Shaping a nanobody against a Clostridium cofactor biosynthesis protein

A tyrosine on a beta strand is the landmark of this site, offering an aromatic ring for packing beside backbone groups that can form hydrogen bonds. It belongs to the dinitrogenase iron-molybdenum cofactor biosynthesis protein of Clostridium carboxidivorans, and the binder is a nanobody of 113 residues. All structures and outcomes here come from computation, not measurement.

Target sequence, possibly one domain of the protein: MLLAYSKYILYIKECLNIEFFMKLQFEFGGEFMNYKVAFVSNDGKNVNENFETSRKLFIFEIKENIAEYLETRESDLCFEERGHNEKHMKTLLNLISDCKAIFVKNIGYMALVFLKFNGIKAFETDYSISDVIEGILSSSFEI

Starting nanobody: DVQLQASGGGSVQAGGSLRLSCVASQNISSFVFMGWYRQVPGSQRERVALISKRRINYAGSVEGRFTISRDNAKNSIYLQMNNLKPEDSAVYYCRAFDGGPYWGQGTQVTVSS

In silico complex, binder last:
């Protein structure tokens, strides 16, 4: 009985996760050129920070069916420029202007629109960086 | 901090084989990737091979001759280098990413004609 419920729970999780990974396949599927993605994280392991208050962005390049860490970019804004400050938003955009996508825990509607106008797709998630990368690469590999 | 210890370098004649090893100081099952890079004096480090949970990538110049592998139980990756050429001579570095990037100490590979 416990094993049967565990299998059912895992199946439900996989079905619920399909929507996020289908979005990854839609955005990254069929892409054969090299591109960069950014992860907003305070520990370099999980997507766990909000876009508007982010300090560290981990940059990976997707190429040849593998992801390679390039660098960590840091916001240099002082504490008095918190929140929806236009200067903070422009600073964050400049830090990721070469990226195809950014992965964040949460992002406000205004920031989302701002990124879209600049050709950057934002994804909200609490998955690990490793799991998101696997999802990106699986969508590219299967095409 | 992750410590990476590379070993297995040495001198061989062209056509020979070598096997490099890289041991991590902690469990590698959660690492985003590990891999091998190499550097010739006066040049930048170049990617040789990368391995992640389910995927492997090789530089074109080594594909078919080199094989990367991973042993989670020993917290290690390996690079089997076959049919070595003089242009494979370089210092080989192990690299990993887990919360941040890490480099091991280099191990010299020298292939003579």
């Amino acid at each position: 009985m416990l094993l049967a419920y565990s299998k059912y729970i895992l199946y439900i999780k996989e079905c619920l996760n399909i929507e996020f990974f289908m979005k990854l396949q839609f955005e990254f599927g069929g892409e054969f050129m090299n591109y960069k993605v950014a992860f907003v994280s305070n520990d370099g392991k999980n997507v766990n920070e909000n876009f508007e208050t982010s300090r560290k962005l981990f940059i990976f390049e997707i190429k040849e069916n593998i992801a390679e860490y390039l660098e960590t970019r840091e916001s240099d804004l002082c504490f008095e420029e918190r929140g929806h400050n236009e200067k903070h938003m422009k600073t964050l955009l400049n830090l990721i202007s070469d990226c195809k996508a950014i992965f964040v825990k949460n992002i406000g509607y205004m920031a989302l629109v701002f990124l879209k106008f600049n050709g950057i797709k934002a994804f909200e998630t609490d998955y690990s960086i490793s799991d998101v990368i696997e999802g990106i690469l699986s969508s590219s590999f299967e095409i | 901090d992750v410590q990476l210890q590379a070993s297995g370098g040495g001198s061989v004649q062209a056509g020979g084989s070598l096997r490099l090893s890289c041991v991590a100081s902690q469990n590698i099952s959660s690492f985003v990737f590990m891999g091998w890079y190499r550097q010739v004096p006066g040049s930048q480090r170049e990617r040789v091979a990368l391995i992640s949970k389910r995927r492997i990538n090789y530089a074109g110049s080594v594909e078919g001759r080199f094989t990367i592998s991973r042993d989670n139980a020993k917290n290690s990756i390996y690079l089997q280098m076959n049919n070595l050429k003089p242009e494979d001579s370089a210092v080989y570095y192990c690299r990993a990413f887990d919360g941040g990037p890490y480099w091991g100490q280099g191990t010299q590979v020298t292939v003579s004609s």

Numbering runs sequentially along each chain, without an antibody numbering scheme. The landmark is target Y69, and at the start the binder's F33, F97 and P101 all rest against it. Binder L50 and N57 lie on target I66, while V32 and R55 reach the target's helical residues. Each round is made on, and compared with, the best design so far.

Round 1 combines F33Y, S52K and G99A, and the design ranks far lower. No reliable pose emerges. Beforehand, F33 in CDR1 packs against target Y69, S52 in CDR2 has no steady partner, and G99 in CDR3 grazes target D43, G44, K45 and F58. All three substitutions add bulk, so crowding is possible, but none can be singled out. The starting design stays.

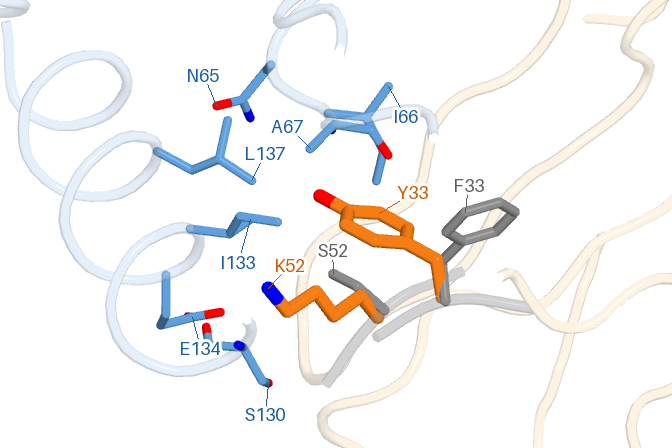
F33Y and S52K laid onto the earlier pose near target I66, A67 and E134, with old side chains gray, new ones orange and target residues blue. Here and below, any dashes link polar atoms that lie close in one sampled model; only those that persist from model to model count as bonds in the text.

Round 2 makes V32I in CDR1, and the modelled interface improves. Valine contacts target F60 and S130; isoleucine keeps both and adds I129. Its extra carbon plausibly fills hydrophobic space between strand and helix. Elsewhere, the hydrogen bond to target N65 passes from binder R55 to the backbone of binder I56. V32I is carried forward.

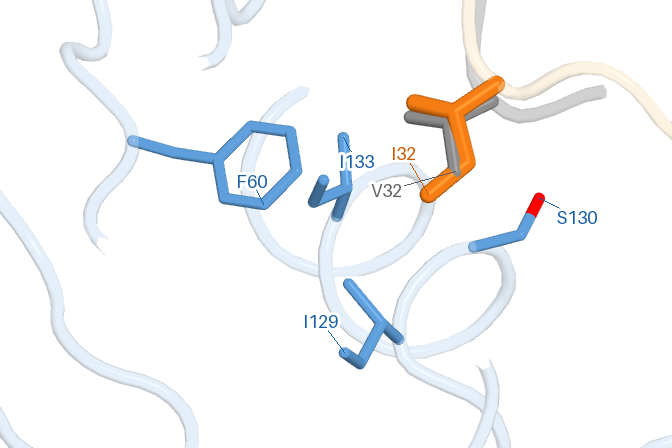
V32I with target F60, I129, S130 and I133.

Round 3 brings I51N, N57T and F97I, which the calculation strongly disfavors. In CDR2, I51 only brushes target I66 and N57 packs against it, while F97 in CDR3 sits among target F58, F60 and Y69. The variant has no dependable pose. Losing a flat ring from that aromatic cluster could be costly, though either CDR2 change may be responsible instead. All three are dropped.

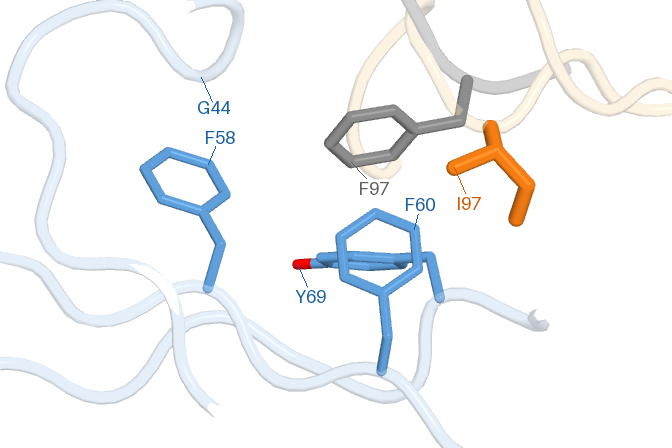
F97I laid onto the earlier pose, with target G44, F58, F60 and Y69.

Round 4 tries I32V, I56L and F97Y, and the ranking is essentially unchanged. Back as valine, binder residue 32 keeps only target S130, losing F60 and I129. L56 lacks the backbone hydrogen bond to target N65. Y97 gives up target F58, but holds F60 and Y69 and gains a hydrogen bond to the backbone of G44. Gains and losses may be cancelling, and the V32I design remains the best so far.

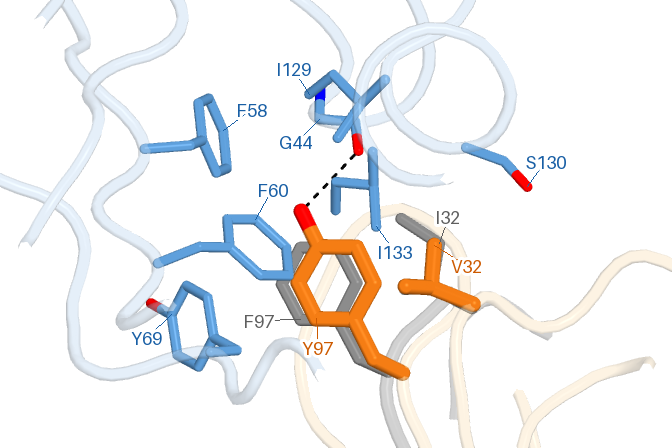
F97Y and I32V with target G44, F58, F60, Y69, I129, S130 and I133.

Round 5 tests N57R alone, and it is predicted to destabilize the complex severely. The asparagine lies against target I66, whereas the arginine variant finds no convincing pose. Target E64 is nearby and might seem to invite a positive charge, but a long side chain may simply not fit where CDR2 meets the strand. N57 stays.

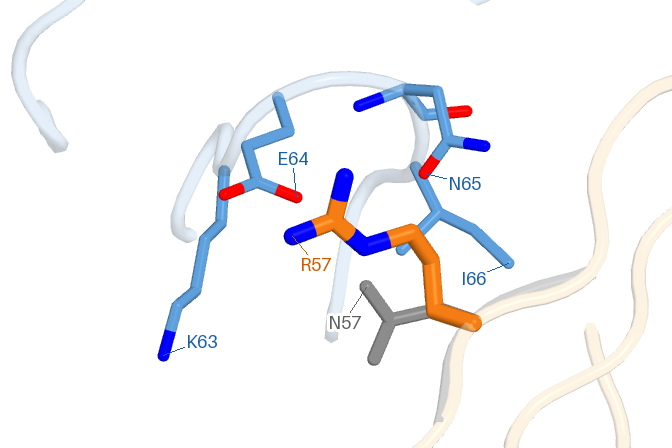
N57R laid onto the earlier pose, with target K63, E64, N65 and I66.

In round 6, R95D makes the modelled interface deteriorate sharply. R95, at the base of CDR3, hydrogen bonds to the backbone of target Y69, and with aspartate the pose becomes uncertain. The substitution both removes that bond and puts a negative charge near target E68, and this comparison cannot separate the two effects. It is discarded.

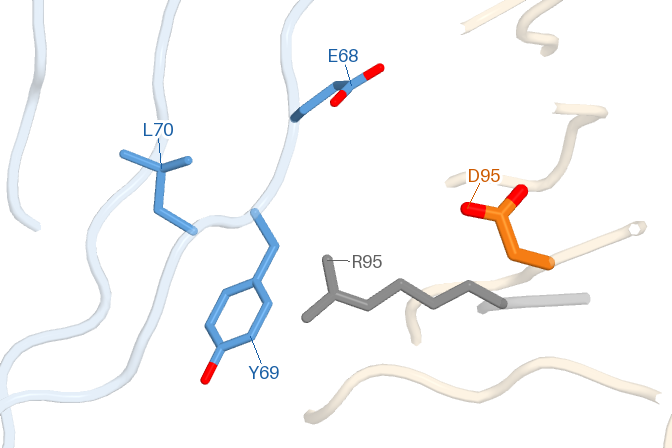
R95D with target E68, Y69 and L70.

Round 7 makes G99Y, and the result ranks much lower. The glycine sits lightly against target D43, G44, K45 and F58, and the tyrosine version cannot be placed with confidence. There may be no room for a ring, or CDR3 may need a backbone shape that glycine adopts most easily. G99 is retained.

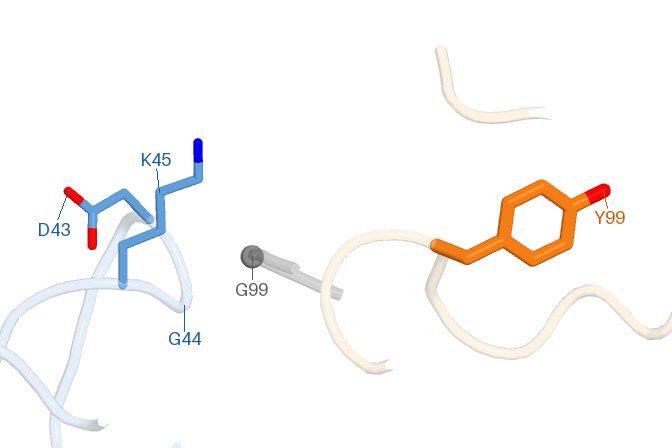
G99Y laid onto the earlier pose, with target D43, G44 and K45.

Round 8 combines F33L, I51V and D98F, and the set is heavily disfavored. In the best design so far, F33 packs against target E68 and Y69, I51 skims I66, and D98 forms a salt bridge with K45. The variant yields no trustworthy pose. An aromatic ring and a charge pair vanish together, so either could matter, and I51V cannot be cleared. None is kept.

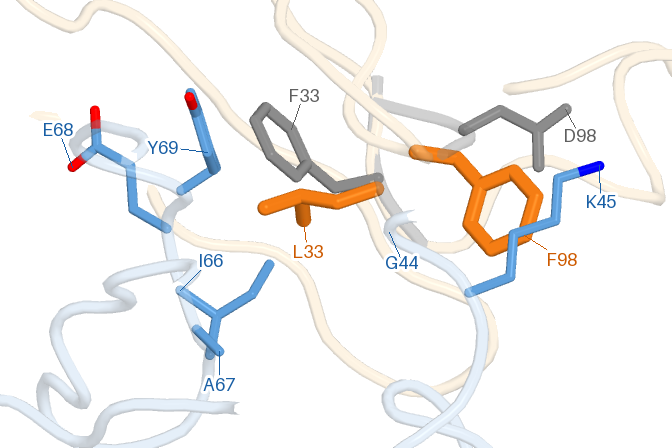
F33L and D98F laid onto the earlier pose, with target G44, K45, I66, E68 and Y69.

With P101I in round 9, the calculation predicts a far less stable complex. Proline in CDR3 rests against target Y69, and the isoleucine variant has no well-defined pose. Hydrophobicity alone does not seem to suffice. Proline's compact ring suits aromatic faces and also restricts the backbone, which may hold the loop in shape. P101 stays.

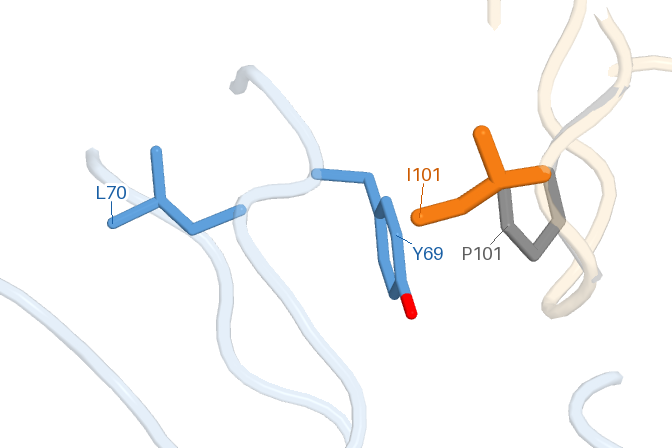
P101I laid onto the earlier pose, with target Y69 and L70.

Round 10 introduces L50Y in CDR2, and the design falls far down the ranking. Leucine lies over target I66 and E68. With tyrosine the nanobody takes a different pose, in which Y50 packs against target Y127 and D131 and hydrogen bonds to D131 and the S128 backbone. These contacts come at the expense of the original arrangement, suggesting that the ring is too large for leucine's place. L50 is retained.

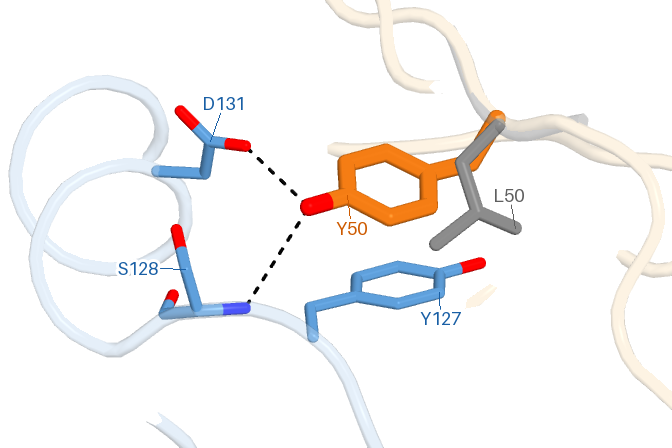
L50Y with target Y127, S128 and D131, the old binder laid onto the new pose.

Round 11 combines F33Y, R54K and F97Y, and the calculation favors the result. Y33 keeps its packing on target E68 and Y69 and adds a hydrogen bond to the Y69 backbone. Y97 trades target F58 for a hydrogen bond to the G44 backbone while holding F60 and Y69. In CDR2, R54 has a salt bridge with target E134, which K54 scarcely reaches.

A reasonable reading is that the tyrosines preserve aromatic packing while adding polar anchors, although no substitution is isolated. F33Y is evidently tolerated here, which points suspicion in round 1 toward S52K or G99A. All three substitutions are carried forward.

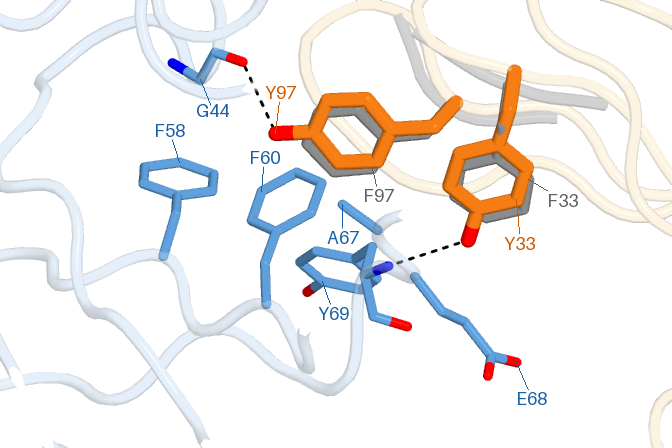
F97Y and F33Y with target G44, F58, F60, A67, E68 and Y69.

Round 12 makes Y97R, and the modelled interface deteriorates badly. No credible pose remains to replace tyrosine's packing on target F60 and Y69 and its bond to G44. Arginine can stack on rings, but its charge and flexibility probably suit this hydrophobic cluster less well than phenylalanine or tyrosine. Y97 stays.

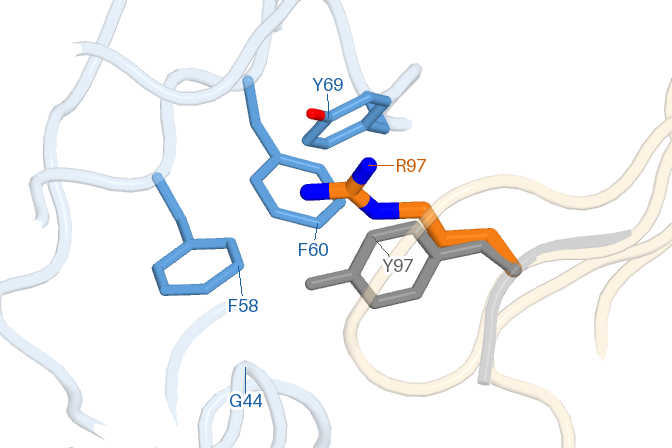
Y97R laid onto the earlier pose, with target G44, F58, F60 and Y69.

Round 13 tries Y33R, I56S and G99R, and the variant ranks far below the best design so far. Its placement is unresolved. The substitutions remove the ring lying on target E68 and Y69, alter the residue whose backbone bonds to N65, and put a long cation near K45. Any of these could explain the result, and all are dropped.

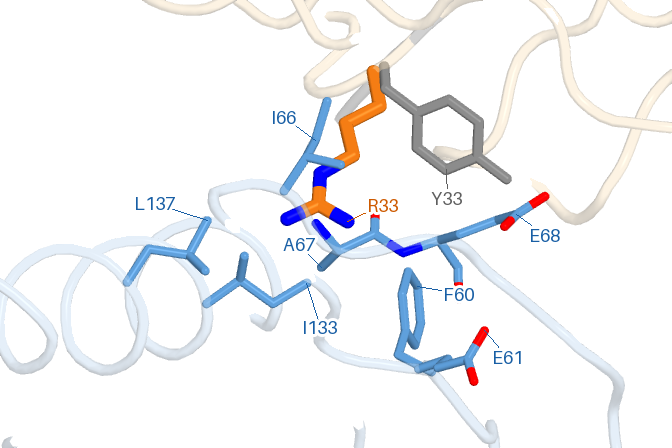
Y33R laid onto the earlier pose, with target F60, I66, A67, E68 and I133.

In round 14, R95G is predicted to stabilize the complex. Arginine's hydrogen bond to the target Y69 backbone disappears and glycine makes no steady contact, so the contacts do not explain the gain. Removing bulk may let neighbouring residues settle, now that binder Y33 also bonds to that backbone. With round 6, this suggests that aspartate's charge or shape was more of a problem than the missing arginine, though the backgrounds differ. R95G is carried forward.

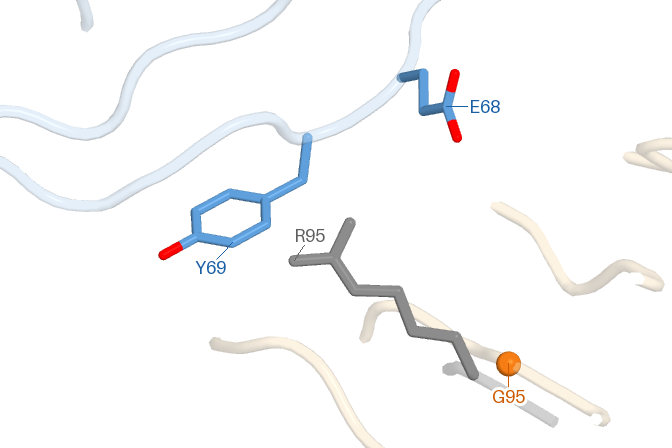
R95G with target E68 and Y69.

Round 15 brings R55N, Y97M and G99R, and the calculation weighs heavily against them. Beforehand, R55 in CDR2 packs on target N65 and L137 and forms a salt bridge with E134, while Y97 sits in the aromatic cluster. The nanobody now adopts another pose: N55 grazes target L112 and A122, M97 meets G135, and R99 packs on Y127 and pairs with D131. Giving up two anchors while replacing the loop glycine may be too much for the original pose. None is kept.

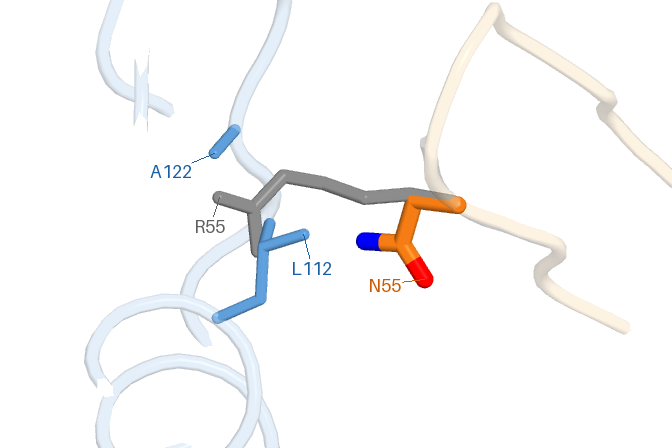
R55N with target L112 and A122, the old binder laid onto the new pose.

Round 16 tests P101Y, which ranks much lower. Tyrosine still packs against target Y69, but binder I32 loses target I133 and binder Y37 loses its packing on E68. The larger ring may shift the nanobody enough to loosen contacts elsewhere. As with isoleucine, proline's compact, constrained shape appears hard to replace, and it stays.

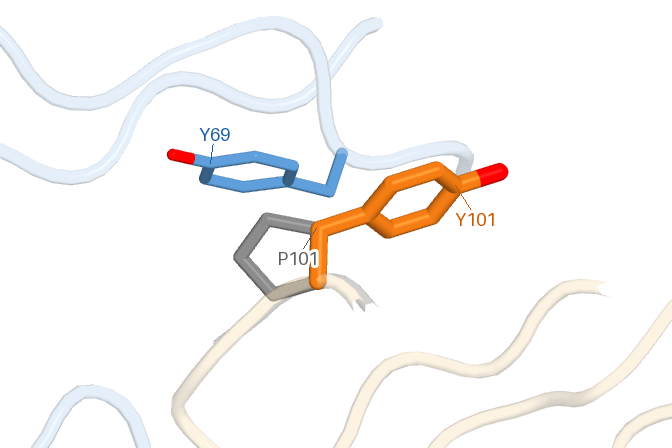
P101Y with target Y69.

The best design overall is the one from round 14, carrying V32I, F33Y, R54K, R95G and F97Y. It ranks far above the start, and its interface is predicted with confidence.

Final nanobody: DVQLQASGGGSVQAGGSLRLSCVASQNISSFIYMGWYRQVPGSQRERVALISKKRINYAGSVEGRFTISRDNAKNSIYLQMNNLKPEDSAVYYCGAYDGGPYWGQGTQVTVSS

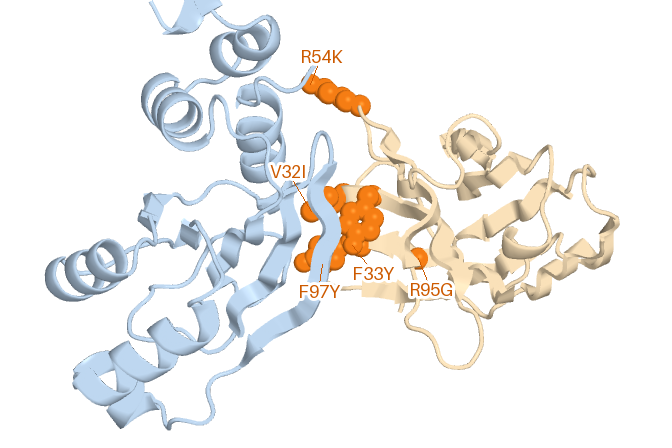
The whole final complex, with the target pale blue, the binder pale orange and side chains that differ from the start shown as orange spheres.

The predictions favor a binder that surrounds target Y69 with rings: tyrosines at 33 and 97, which also hydrogen bond to the target backbone at Y69 and G44, and proline at 101. They prefer isoleucine to valine at 32, against target F60, I129, S130 and I133. Along the strand, the favored design keeps L50 and N57 on target I66, with the I56 backbone bonded to N65. Its framework Y37 and R47 engage target E68, although R47 also lies near the like charge of K63, and R55 pairs with target E134 while packing on L137.

At binder position 95, the calculation favors glycine and disfavors aspartate. It also argues against tyrosine at 50, arginine at 57 or 97, and isoleucine or tyrosine at 101. Every design replacing G99 ranks far lower, though only tyrosine is tested alone. Overall, the predictions favor small additions that preserve the existing fit, and disfavor large or charged replacements where the nanobody already lies close to the target.